# A minibinder on a Rhodococcus YbaB/EbfC family protein

The binder covered a largely nonpolar surface formed by a helix, neighboring strands and connecting loops of its target, a YbaB/EbfC DNA-binding family protein from Rhodococcus. Nothing was measured; all structures and outcomes were computed predictions.

Target sequence: MSASDQRVTEIVESVRTRLGALQDCVAALGVVSGTATSPDGLVRAEVDGNGALTGLWLAEALRGHHTRDVTASILATAHEAARVAAAERARLLGELRGALG

Starting binder, 71 residues: MEEFEFTKEGAIRLAREILKKAKKEKDKAAYAAVAAIVANAENRFGRDGDSPEVRELRREANEGLREVRSS

A model of the two together, with the target as the first chain:
């Protein structure tokens, strides 16, 4: 095998590796989600890559808490989940940008 | 009473408070939370949860989500 053939092979494998990384990154962007749990563990929220709430779980132990506090906890937890998803999306966009080169 | 009750009525009251904040702040997460609370109440307390109040909350949350999404 000539030095020229080895160089072409290395270039082709480098392109294949970059393409694979790009494909993985695009797939990951399609399934970005964020989750968060309130500090007391009684509220859990899940959002998609756009920050839209896709899941909300409320524990029975919330019984007896003030409604205003429960409201605040739900909103804080949903916003935290959205922050988590945004950070993951931003990380993946950075990786995609690097793969593109 | 301001204490959260883990009942259908308590869930409706909670959803109304969140809906007020969603309208004031135009907060997508708050509108979505109203829809989720209503669905959670229906699942937990059975199909008897399909009351006029629950239907109204669901409608307002969905309308709010459409309006905020387009802005």
């Amino acid at each position: 095998m000539s030095a020229s053939d080895q160089r072409v092979t290395e270039i082709v494998e480098s392109v294949r590796t970059r393409l694979g990384a790009l494909q993985d990154c695009v797939a990951a962007l399609g399934v970005v989600s964020g989750t968060a749990t309130s500090p007391d563990g009684l509220v859990r929220a899940e959002v998609d890559g756009n920050g839209a709430l896709t899941g909300l779980w409320l524990a029975e132990a919330l019984r007896g808490h003030h409604t205003r506090d429960v409201t605040a906890s739900i909103l804080a937890t949903a916003h935290e989940a959205a922050r988590v998803a945004a950070a993951e999306r931003a990380r993946l966009l950075g990786e995609l940008r690097g793969a593109l080169g | 009473m301001e204490e959260f009750e883990f009942t259908k009525e308590g869930a409706i009251r909670l959803a109304r408070e969140i809906l007020k904040k969603a309208k004031k702040e135009k907060d997508k997460a708050a509108y979505a939370a109203v829809a989720a609370i209503v669905a959670n109440a229906e699942n937990r307390f059975g199909r008897d949860g399909d009351s006029p109040e629950v239907r109204e909350l669901r409608r307002e949350a969905n309308e709010g989500l459409r309006e905020v999404r387009s802005s």

Each trial replaced binder residues in the template, the best design up to that point.

## Trial 1: Phe4 to Trp, Ala36 to Met

Phe4, in the binder's N-terminal loop, touched target Leu62 and Val70 and made backbone hydrogen bonds with Gly64 and His65. Ala36, in helix 2, touched target Leu56. The variant was expected to fall short of the template in binding. Trp4 kept those contacts and added target Leu58, while Met36 shifted to Leu53, Thr54 and Gly55. The contacts did not explain the decline.

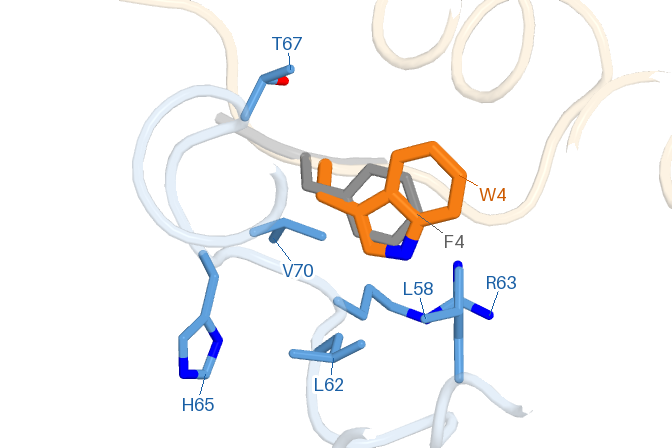
Phe4 to Trp near target Leu58, Leu62 and Val70, with the old side chain gray, the new orange and target residues blue. Here and below, any dashes link polar atoms that lie close in one sampled model; a bond that most other predictions lack is treated as absent in the text.

## Trial 2: Ile18 to Lys, Ala29 to Gln

Ile18, in helix 1, lay against target Thr71 and Ile74; Ala29, in helix 2, grazed Ala78 and His79. On this prediction, the replacements would make binding much weaker. No reliable pose emerged, perhaps because polar groups suited this mostly nonpolar helix face poorly.

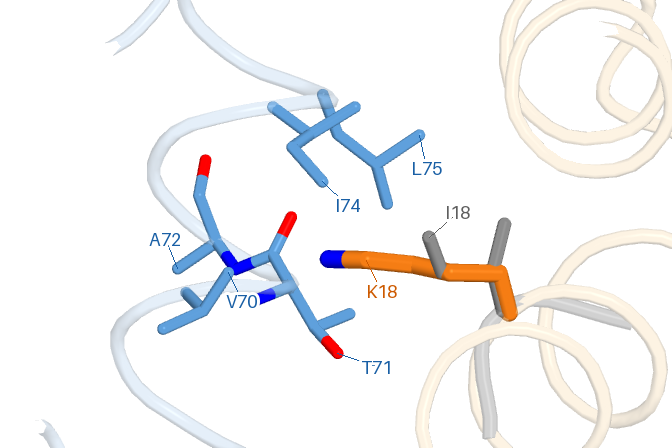
Ile18 to Lys, overlaid on the earlier pose, near target Thr71 and Ile74.

## Trial 3: Leu14 to Ile, Ile37 to Met

Leu14, in helix 1, touched target Val70, Thr71 and Ile74; Ile37, in helix 2, touched Leu56. Carrying both replacements, the binder was predicted to attach about as firmly. Ile14 traded target Ile74 for Thr67, and Met37 added Leu58 and Ile74, suggesting that one hydrophobic side chain compensated for the other.

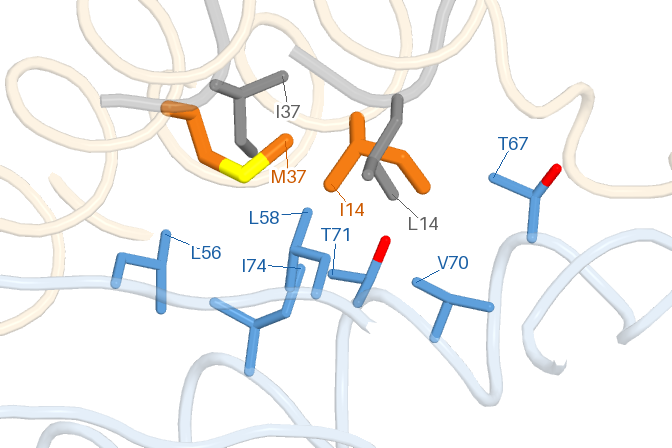
Leu14 to Ile and Ile37 to Met near target Leu56, Leu58 and Ile74.

## Trial 4: Phe6 to Tyr, Ala32 to Glu

Loop residue Phe6 touched target Ala59 and Glu60; Ala32, in helix 2, touched Leu53. Set against the template, the variant's predicted binding was superior, and it became the template. Tyr6 added target Arg63 and hydrogen-bonded to the Leu58 backbone; Glu32 added Ala52 and bonded to the Leu53 backbone. Either side chain may have helped by satisfying an exposed backbone group.

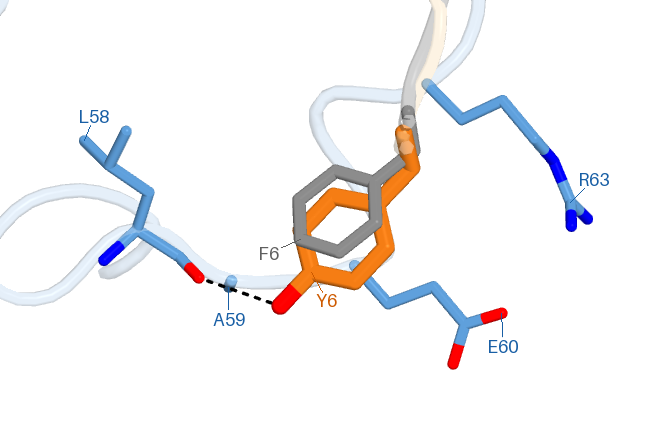
Phe6 to Tyr near target Leu58, Ala59, Glu60 and Arg63.

## Trial 5: Phe4 to Leu, Ile18 to Phe

Phe4 rested against target Leu62 and Val70, and Ile18 against Thr71. Next to the template, the variant was modelled to bind far worse. Its placement was uncertain. Both positions stayed hydrophobic, so shape probably mattered at one or both.

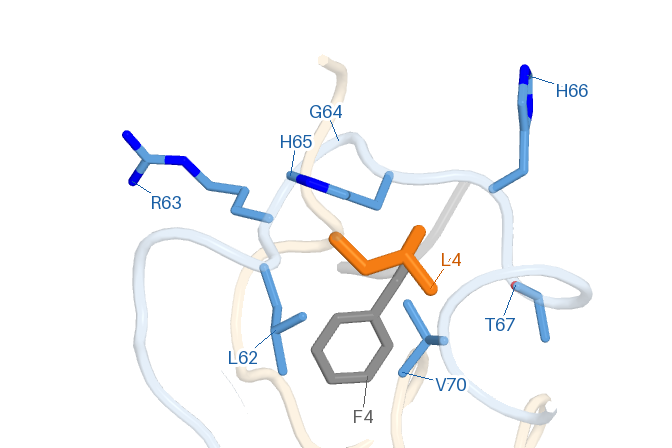
Phe4 to Leu, overlaid on the earlier pose, near target Leu62 and Val70.

## Trial 6: Glu3 to Thr, Asn40 to Ile

Loop residue Glu3 touched target Gly64; Asn40, in helix 2, hydrogen-bonded to the Leu56 backbone. This pair tended to worsen predicted binding greatly. No dependable complex formed. An isoleucine side chain cannot hydrogen-bond, which may have left the target strand without a partner.

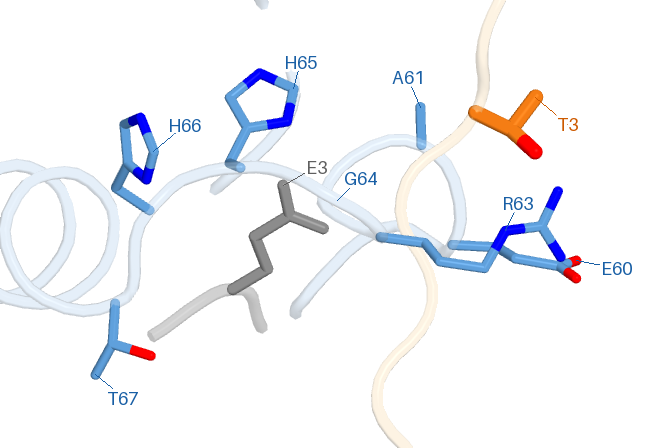
Glu3 to Thr, overlaid on the earlier pose, near target Gly64 and His66.

## Trial 7: Lys28 to Tyr, Ala33 to Phe

In helix 2, Lys28 grazed target Asn50, and Ala33 grazed Leu53, Ile74 and Leu75. The variant was expected to fall far short of the template in binding. It had no settled pose; either ring may have crowded the interface.

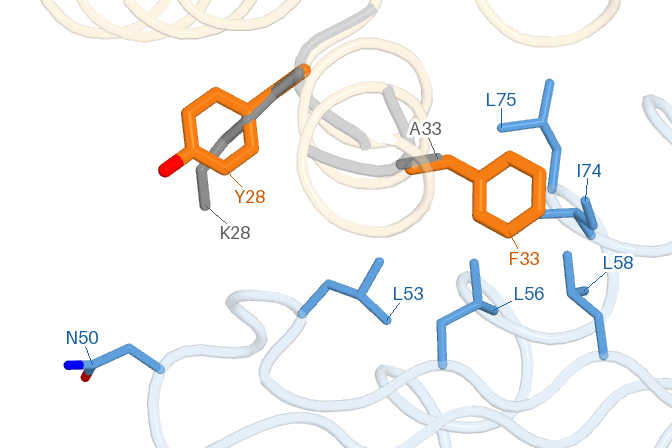
Lys28 to Tyr and Ala33 to Phe, overlaid on the earlier pose, near target Asn50, Leu53 and Ile74.

## Trial 8: Phe4 to His, Ile18 to Gln

Phe4 covered target Leu62 and Val70, while Ile18 met Thr71. On this prediction, binding would become much weaker. The binder could not be placed reliably, plausibly because two hydrophobic contacts had turned polar.

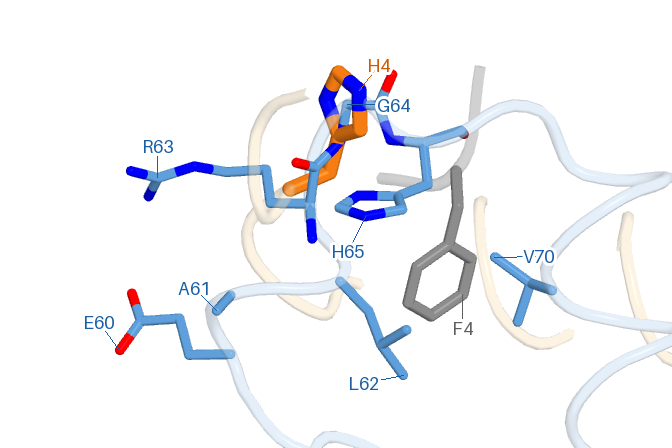
Phe4 to His, overlaid on the earlier pose, near target Leu62 and Val70.

## Trial 9: Phe4 to Asp, Ala33 to Gly

Phe4 contacted target Leu62 and Val70; Ala33 brushed Leu53, Ile74 and Leu75. The binder was predicted to attach far less firmly. Its pose was unresolved. Aspartate would put charge against nonpolar residues, and glycine could have loosened helix 2.

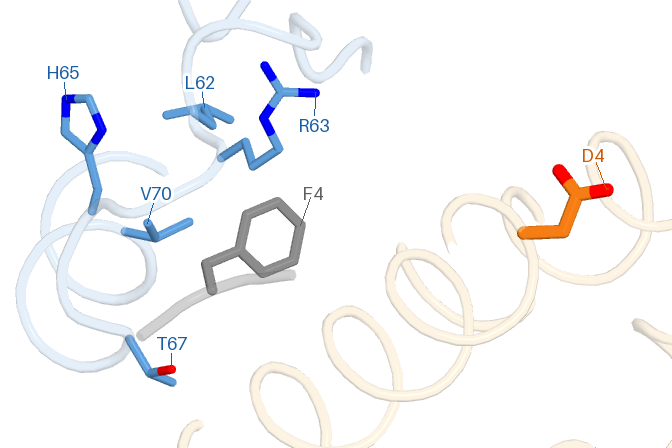
Phe4 to Asp, overlaid on the earlier pose, near target Leu62 and Val70.

## Trial 10: Ala29 to Leu, Glu32 to Gly

Ala29 grazed target Leu75 and His79; Glu32 touched Ala52 and Leu53, bonding to the latter's backbone. The variant's computed binding was superior, and both replacements entered the template. Leu29 reached target Val47, Leu53, Ala78 and His79, while Gly32 only skimmed Leu53. Binder Lys28 gained a bond to the target Asn50 backbone. Filling the hydrophobic pocket probably outweighed the lost glutamate contacts.

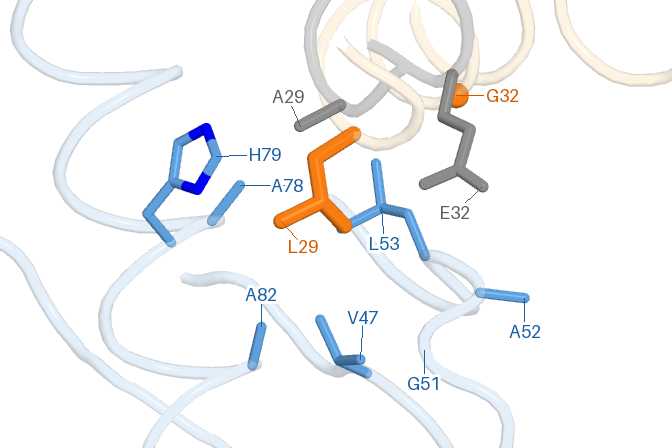
Ala29 to Leu and Glu32 to Gly near target Val47, Leu53, Ala78 and His79.

## Trial 11: Glu3 to Leu, Lys8 to Pro

Glu3 touched target Gly64; Lys8, in helix 1, had no steady contact. The variant was modelled to bind better and became the template. Leu3 added target His66, while Pro8 stayed clear of the interface. Leucine may have covered the target loop better, or proline may have steadied the helix's start.

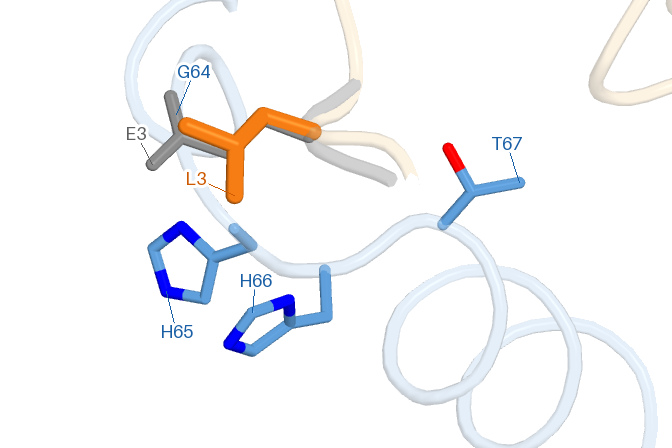
Glu3 to Leu near target Gly64 and His66.

## Trial 12: Glu25 to Leu, Lys28 to Val

Glu25, in helix 1, lacked steady contacts; Lys28 touched target Ala52 and bonded to the Asn50 backbone. This pair tended to leave predicted binding about the same. Leu25 made no lasting contact and Val28 merely grazed target Gly51, so the lysine's bond seemed dispensable.

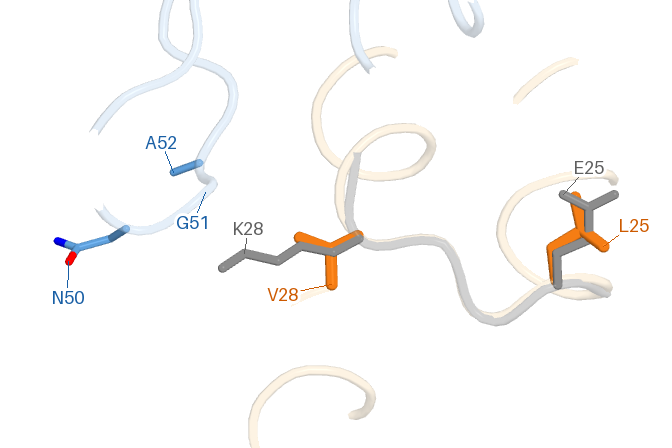
Glu25 to Leu and Lys28 to Val, with target Asn50, Gly51 and Ala52.

## Trial 13: Lys28 to Tyr, Gly32 to Val

Lys28 met target Asn50 and Ala52; Gly32 skimmed Leu53. The variant was expected to bind far less well than the template. No trustworthy pose emerged. Position 32 had accepted the larger glutamate, so valine's branching or the tyrosine ring seemed likelier causes than size at 32.

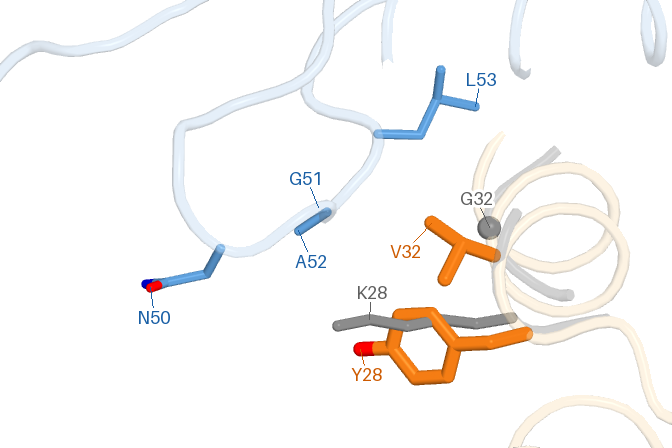
Lys28 to Tyr and Gly32 to Val near target Asn50, Ala52 and Leu53.

## Trial 14: Glu2 to Arg, Phe4 to Asn

Loop residue Glu2 hydrogen-bonded to target Thr67 through its backbone; Phe4 touched Leu62 and Val70. On this prediction, binding would be weaker. Arg2 moved to target Gly64 and His66, Asn4 only grazed Arg63, and binder Met1 took over the Thr67 backbone bond. The loop appeared to slip by one residue, perhaps for want of its aromatic anchor.

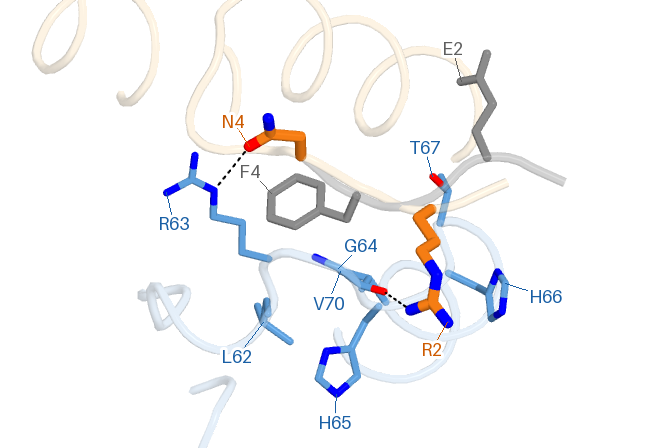
Glu2 to Arg and Phe4 to Asn near target Arg63, Gly64 and Thr67.

## Trial 15: Lys23 to Arg, Ala36 to Arg

Lys23, in helix 1, had no steady contact; Ala36 touched target Leu56. The binder was predicted to attach with roughly equal firmness. Arg23 stayed uninvolved, while Arg36 added target Leu53 and a bond to the Thr54 backbone. Binder Tyr6 lost packing with target Leu58, possibly offsetting those gains.

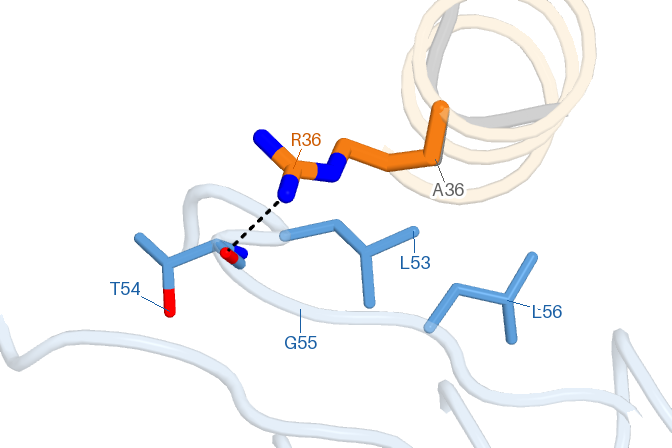
Ala36 to Arg near target Leu53, Thr54 and Leu56.

## Trial 16: Ile18 to Val, Arg47 to Lys

Ile18 touched target Thr71 and Ile74; binder loop residue Arg47 had no steady partner. Predicted binding was nearly indistinguishable from the template's. Val18 kept only target Thr71, and Lys47 gained nothing. A smaller branched hydrophobic residue apparently sufficed at 18.

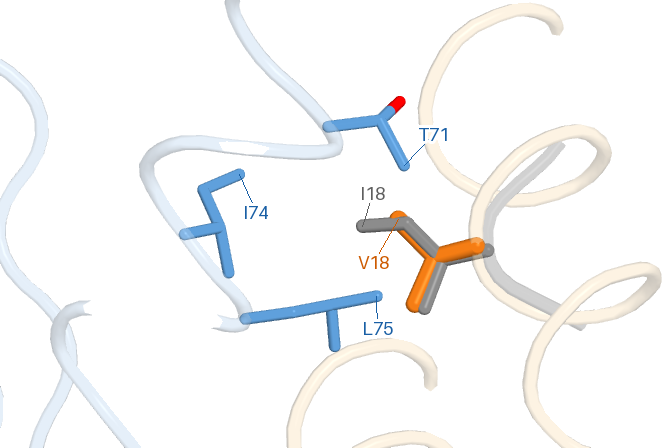
Ile18 to Val near target Thr71 and Ile74.

## Trial 17: Glu2 to Ser, Ala33 to Met

Glu2 bonded to target Thr67; Ala33 brushed Leu53, Leu56 and Ile74. The variant was modelled to bind far worse. Ser2 kept the backbone pairing and Met33 contacted target Leu53, Ile74, Leu75 and Ala78, but binder Ile37 lost target Leu56. Methionine may have wedged the surfaces apart.

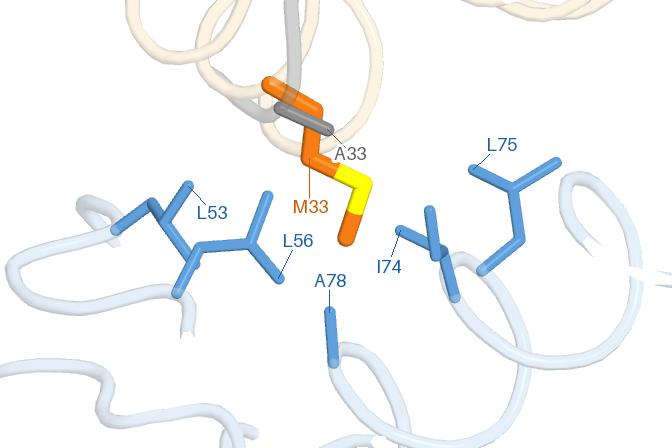
Ala33 to Met near target Leu53, Ile74, Leu75 and Ala78.

## Trial 18: Ala33 to Gln, Arg44 to Met

Ala33 grazed target Leu53, Leu56 and Ile74; Arg44, in helix 2, grazed Glu60. This pair tended to weaken predicted binding sharply. No firm placement emerged. Glutamine probably fitted the tight nonpolar site poorly, though the lost charge could have contributed.

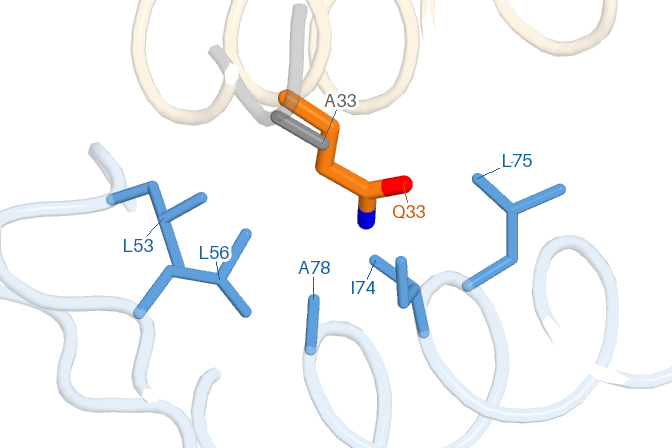
Ala33 to Gln near target Leu53, Leu56 and Ile74.

## Trial 19: Asp27 to His, Leu29 to Trp

Loop residue Asp27 hydrogen-bonded to target His79; Leu29 lay among Val47, Leu53, Ala78 and His79. The variant was expected to fall far short of the template in binding. Its pose was uncertain. Tryptophan may have overfilled the pocket, or histidine disrupted the hydrogen bond.

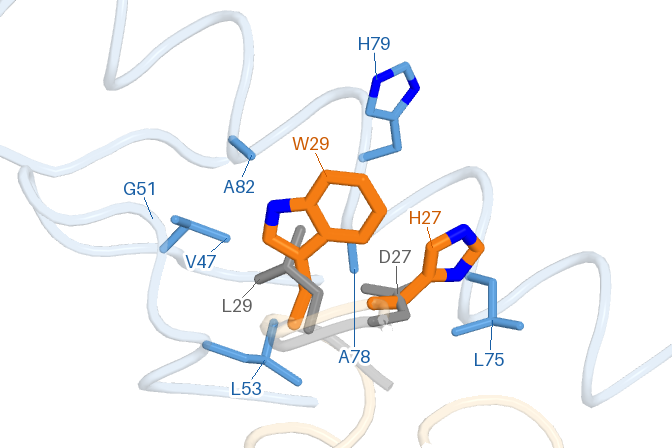
Asp27 to His and Leu29 to Trp near target Val47, Leu53 and His79.

## The final design

The best design came from trial 11 and differed from the start by Leu3, Tyr6, Pro8, Leu29 and Gly32. It was predicted to bind far better than the start, with a confidently modelled interface.

Final binder: MELFEYTPEGAIRLAREILKKAKKEKDKLAYGAVAAIVANAENRFGRDGDSPEVRELRREANEGLREVRSS

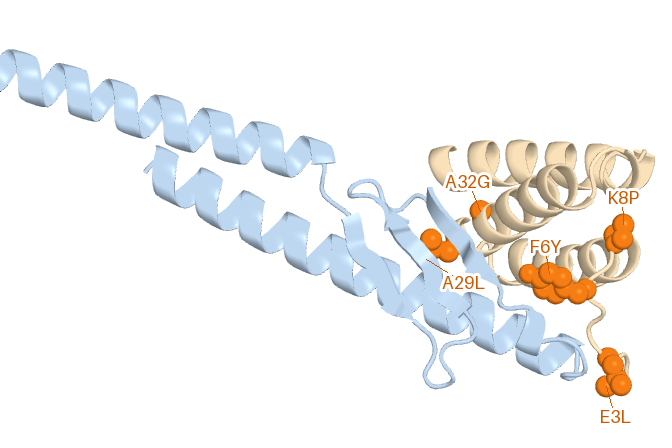
The final complex, target pale blue and binder pale orange, with side chains that differ from the start as orange spheres.

## What this target wants

Because replacements came in pairs, individual preferences remained inferences. In the binder's N-terminal loop, the predictions favored Phe4 against target Leu62 and Val70, backbone pairing with Gly64, His65 and Thr67, Leu3 beside His66, and Tyr6 bonding to the Leu58 backbone.

Along the helices, they favored aliphatic side chains at binder positions 14 and 18 against target Val70, Thr71 and Ile74, and at 37 against Leu56. Leucine suited position 29, between target Val47, Leu53 and Ala78, and alanine suited 33. The best design also kept hydrogen bonds from binder Asp27 to target His79 and from binder Asn40 to the target Leu56 backbone.

The predictions argued against replacing binder Phe4 or Ala33, since every such variant did worse, even with added contacts. They also disfavored variants with polar or aromatic residues at 18, tyrosine at 28 or tryptophan at 29.